# Changes to an antibody Fv against a helix-turn-helix protein

The target is a helix-turn-helix domain-containing protein: MYKPPSKNLLRAARVALGFDQQKLADLSGLSVRTVYRVEKGDALLESVLEIQKALEREGIEFVDETDSKGSGIRLPKEADATHKK

The starting Fv is: VH: QVQLVQSGAEVKKPGSSVKVSCKASGGTFSRLSISWVRQAPGQGLEWMGRITPKRGSTNYAQKFQGRVTITADESTSTAYMELSSLRSEDTAVYYCASETGYDEELFDLLVIWGQGTMVTVSS VL: DIQMTQSPSSLSASVGDRVTITCRASQGIGDELAWYQQKPGKAPKLLIYDASKLHTGVPSRFSGSGSGTDFTFTISSLQPEDIATYYCQQLAKQILTFGGGTKVEIK

Each chain is numbered sequentially, with H: and L: marking the binder's heavy and light chains and target residues left unprefixed. All structures and outcomes here are predicted rather than measured, and real binding may differ.

1. H:F107 in CDR-H3 rests against V32 and makes a backbone hydrogen bond to R33. What does H:F107E do? The mutant scores below the starting design, which is kept. No reliable bound structure emerges, so it is only an inference that a charged side chain is a poor substitute for a ring beside the nonpolar V32.

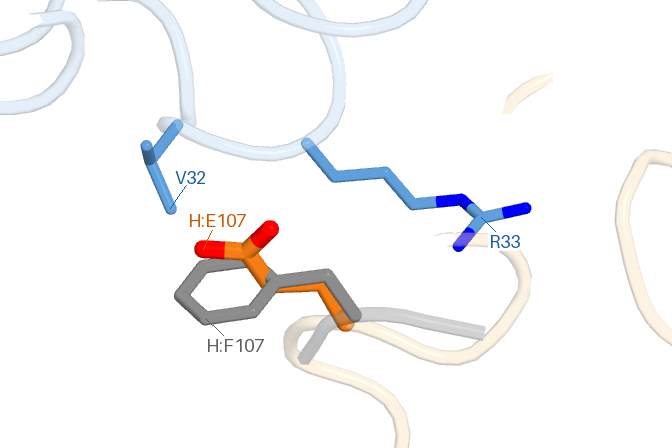
H:F107E beside V32 and R33, with the old side chain in gray, the new one in orange and target residues in blue. The close-ups each come from a single predicted structure, whose polar contacts are dashed; a bond that most other predictions lack is treated as absent in the text.

2. L:D31 in CDR-L1 forms a salt bridge with R37 and touches L44. How does L:D31F fare? It scores below the starting design. Its placement is too uncertain to assign contacts, but phenylalanine cannot form the salt bridge, which may account for the drop.

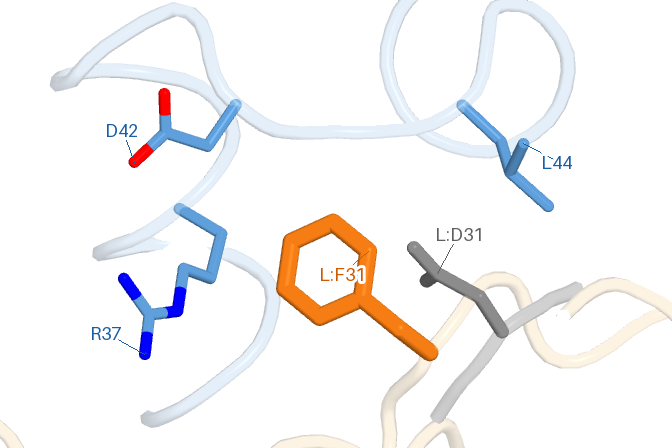
L:D31F with target residues R37, D42 and L44.

3. H:R55 in CDR-H2 lies against D20 and Q22 and pairs its charge with D20. What follows from H:R55Y? Scoring above the starting design, it becomes the best design so far. Tyrosine keeps the packing and hydrogen-bonds to Q21, while H:S57 gains a hydrogen bond to Q22. These neutral polar contacts seem to more than repay the lost salt bridge.

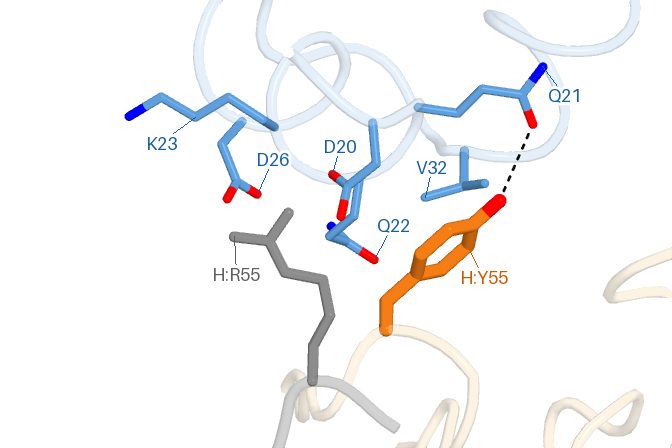
H:R55Y among target residues including D20, Q21 and Q22.

4. H:T52 in CDR-H2 has no consistent contact with the target. Does H:T52S matter? The mutant scores about level with the best design so far and is not kept. Serine makes no lasting contact either, which probably explains the tie. Elsewhere, H:R50 gains a hydrogen bond to Q22 and L:E32 a salt bridge to R33, without evident benefit.

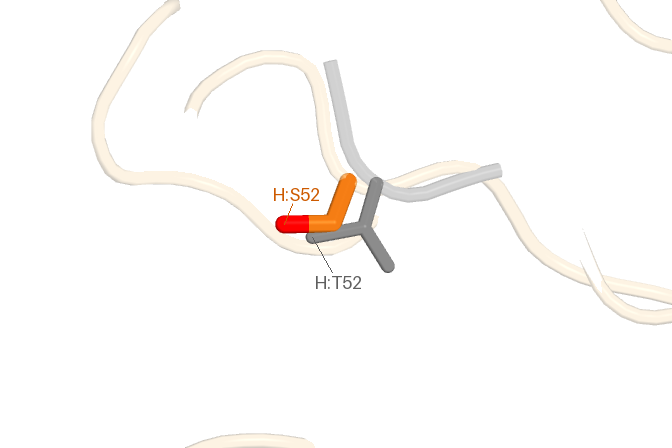
H:T52S, with no target residue near enough to be drawn.

5. H:L109 in CDR-H3 presses against R33. Where does H:L109N land? It scores far below the best design so far. The complex cannot be modelled with confidence, but leucine plausibly covers the hydrocarbon part of R33 in a way that polar asparagine cannot.

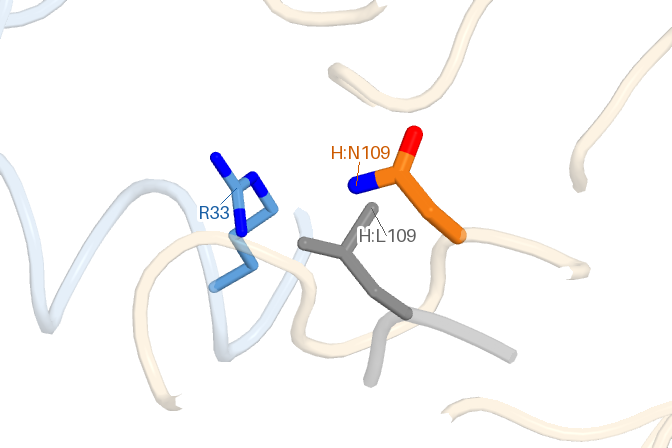
H:L109N beside the target's R33.

6. With L:D31 still bridging to R37 and touching L44, what comes of L:D31I? This mutant scores far below the best design so far. Isoleucine touches R37 but cannot balance its charge, the likely problem. L:E32 also loses its hydrogen bond to T34, and CDR-H2 contacts shift: H:S57 leaves Q22, H:T52 meets it, and H:K54 and H:Y55 bond to D20.

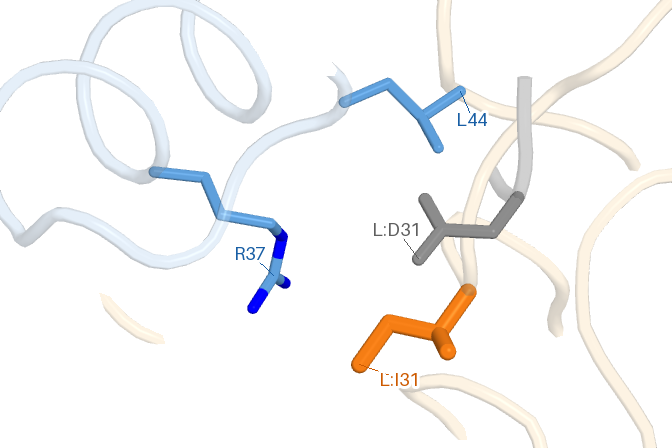
L:D31I with target residues R37 and L44.

7. H:Y55 covers D20 and Q22 and hydrogen-bonds to Q21. How does H:Y55D compare? It scores below the best design so far, so tyrosine stays. Aspartate gives up those contacts and brings a negative charge close to D20, while H:S57 loses its hydrogen bond to Q22. Repulsion and lost packing probably both contribute.

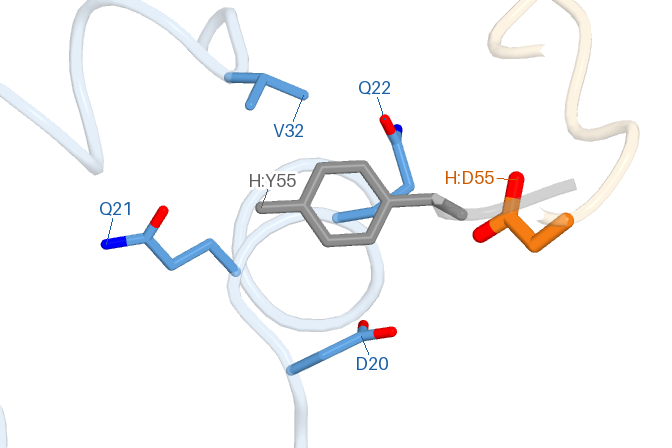
H:Y55D with target residues D20, Q21, Q22 and V32.

8. The framework residue L:Y49 only grazes R33. What is the effect of L:Y49W? The change scores below the best design so far. Tryptophan is no more engaged with R33, and although L:E32 gains a salt bridge there, H:L109 stops packing against R33 and L:D50 against R37. The larger ring may be displacing its neighbours.

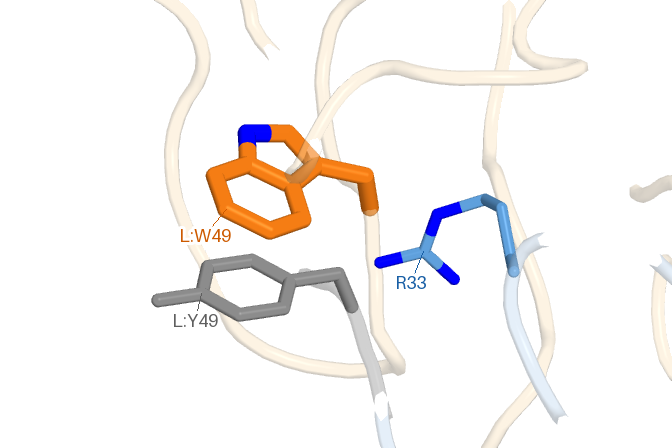
L:Y49W beside the target's R33.

9. What happens when L:D31M puts a flexible, uncharged side chain in place of the aspartate that meets R37 and L44? The result scores far below the best design so far. Methionine finds no stable partner, and L:E32 loses its hydrogen bond to T34. New contacts to R33 from H:D108 and L:E32 apparently cannot replace the missing bridge to R37.

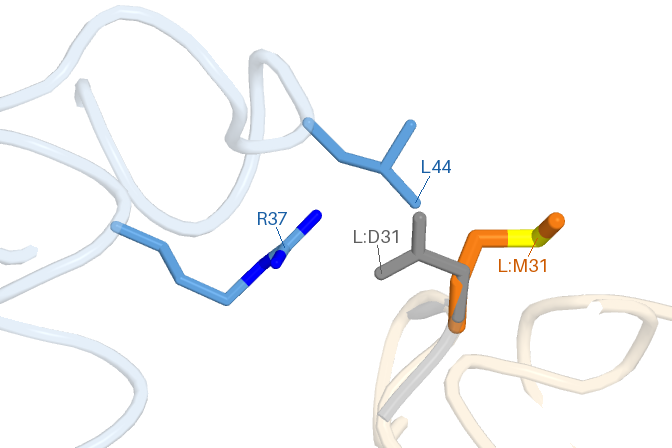
L:D31M with target residues R37 and L44.

10. H:F107 now lies against both V32 and R33, keeping its backbone hydrogen bond to R33. How does H:F107A turn out? It scores far below the best design so far. The backbone bond survives and H:D108 gains contact with R33, but the ring's packing is gone and H:E105 sits near the like-charged D42. The side chain's bulk therefore seems important.

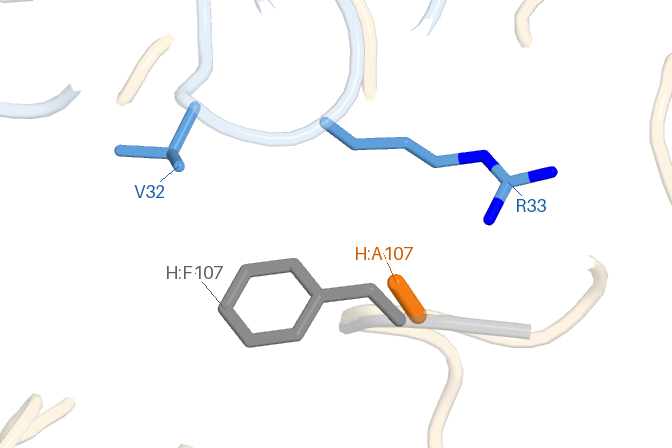
H:F107A with target residues V32 and R33.

11. L:A92 in CDR-L3 shares a backbone-to-backbone hydrogen bond with S31. What does L:A92L bring? It scores above the best design so far and is carried forward with H:R55Y. Leucine keeps that bond, reaches L30 and adds a backbone hydrogen bond to T34, while H:D108 engages R33. Nonpolar contact with L30 is a likely source of the gain.

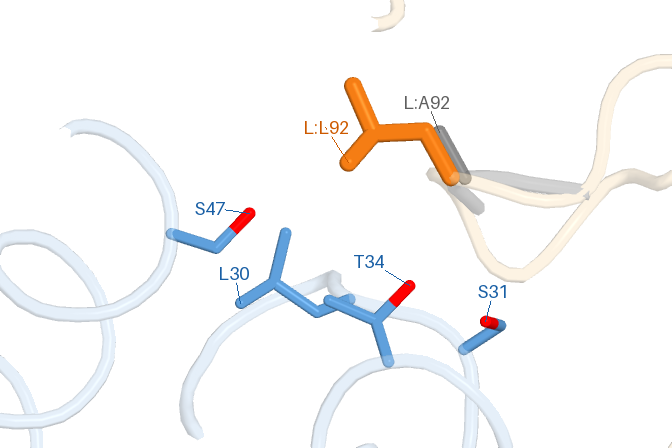
L:A92L with target residues L30, S31, T34 and S47.

12. L:D50 in CDR-L2 forms salt bridges with R33 and R37 but lies near the acidic D42. Where does L:D50Q place? It scores roughly even with the best design so far, and aspartate stays. Glutamine hydrogen-bonds to R33 and leans on R37, as other contacts come and go across the interface. Relief from repulsion by D42 may offset the lost bridges.

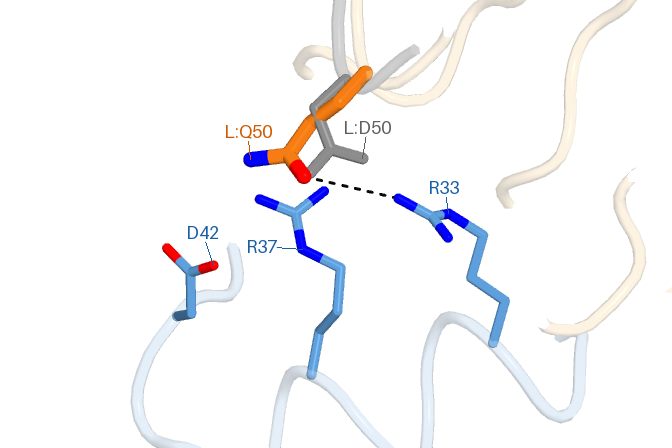
L:D50Q with target residues R33, R37 and D42.

13. L:E32 in CDR-L1 hydrogen-bonds to T34 and lies along R37, forming a salt bridge with it. What about L:E32Y? The mutant scores below the best design so far. Tyrosine touches both residues but makes neither polar bond. Packing alone seems insufficient here, even with gains elsewhere such as a salt bridge from H:R50 to D26.

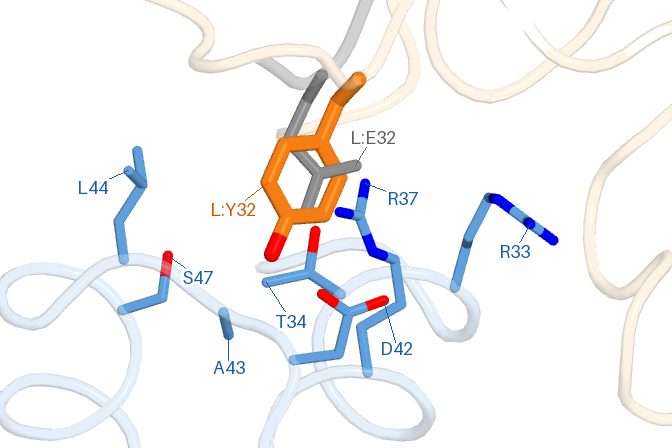
L:E32Y among target residues including R33, T34 and R37.

14. At this stage L:D31 meets the target through its salt bridge to R37. How does L:D31W do? It scores below the best design so far. Tryptophan settles against L44 and CDR-L3 gains contacts, but the bridge disappears, as do the bonds from L:E32 to T34 and L:K53 to D42. Loss of the negative charge is a plausible cause shared by all these L:D31 mutants, though the contacts do not explain why the aromatic ones cost less.

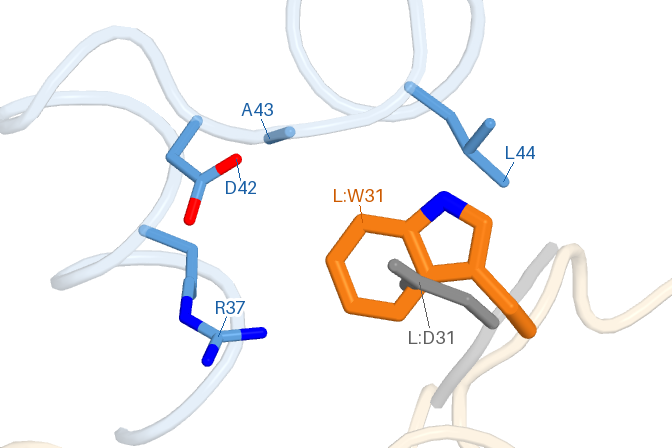
L:D31W with target residues R37, D42, A43 and L44.

15. H:S57 in CDR-H2 sits against Q22. What results from H:S57K? This change scores below the best design so far. Lysine touches D26 instead, without forming a salt bridge, which suggests that a short side chain fits better beside Q22.

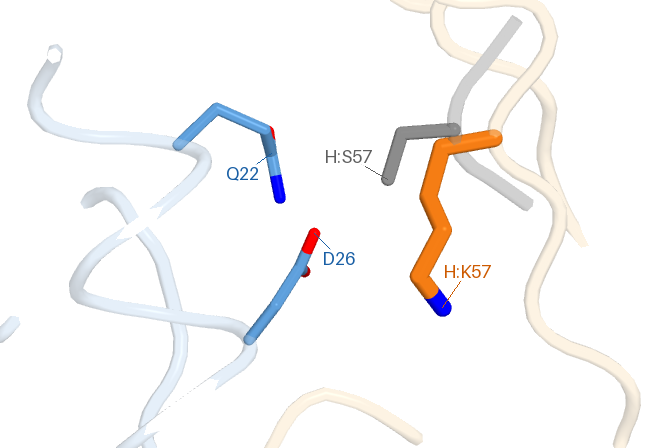
H:S57K with target residues Q22 and D26.

16. L:L91 in CDR-L3 touches R33 and makes backbone hydrogen bonds to S31 and T34. How does L:L91N fare? It scores above the best design so far and is kept. Asparagine retains only the bond to S31, so its own contacts do not explain the gain. The benefit may be indirect: H:E104 trades packing against Y36 for a hydrogen bond, H:D108 reaches V32, and the L:Q94 backbone bonds to that of G29.

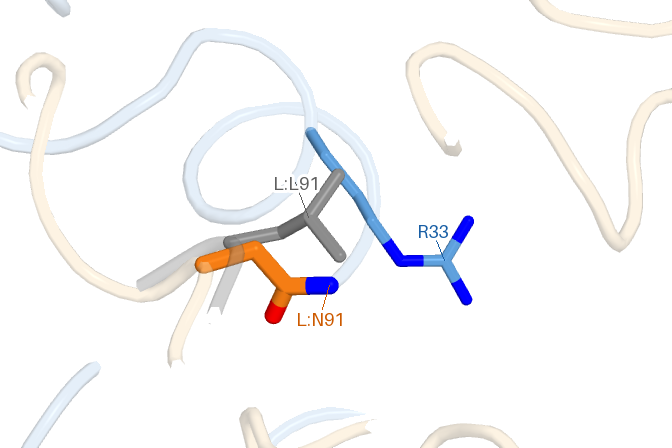
L:L91N beside the target's R33.

The best design overall is H:R55Y + L:A92L + L:L91N. It scores far above the start, with moderate confidence in its predicted interface. Its sequence is: VH: QVQLVQSGAEVKKPGSSVKVSCKASGGTFSRLSISWVRQAPGQGLEWMGRITPKYGSTNYAQKFQGRVTITADESTSTAYMELSSLRSEDTAVYYCASETGYDEELFDLLVIWGQGTMVTVSS VL: DIQMTQSPSSLSASVGDRVTITCRASQGIGDELAWYQQKPGKAPKLLIYDASKLHTGVPSRFSGSGSGTDFTFTISSLQPEDIATYYCQQNLKQILTFGGGTKVEIK

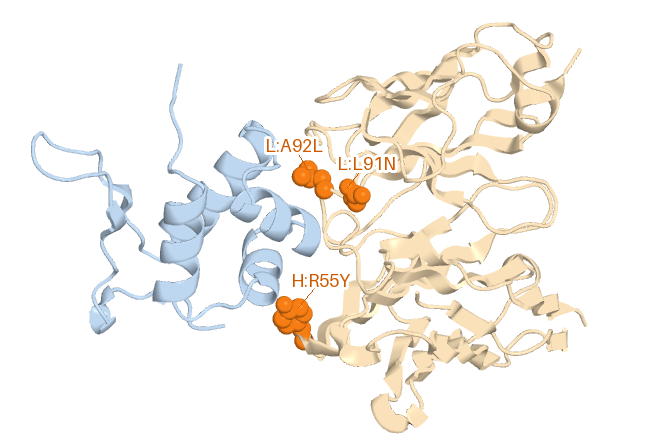
The final complex, with the target in pale blue, the binder in pale orange and side chains that differ from the start as orange spheres.

Against this target, the predictions favor acidic side chains around R37 and nonpolar ones against V32 and R33. L:D31 and L:E32 supply the charge, while position L:50, close to D42, accepts either aspartate or glutamine. H:F107 and H:L109 supply the bulky nonpolar surface. Along G29 to T34, the preferred CDR-L3 makes backbone hydrogen bonds, with asparagine at L:91 and a leucine at L:92 to reach L30. Near D20 and Q22, tyrosine suits H:55 and a small serine suits H:57.

The predictions disfavor trading the CDR-L1 acids for nonpolar or aromatic residues, shrinking or charging H:F107, and making H:L109 polar. They also argue against an acid at H:55 beside D20, a long lysine at H:57 and a larger ring at L:49.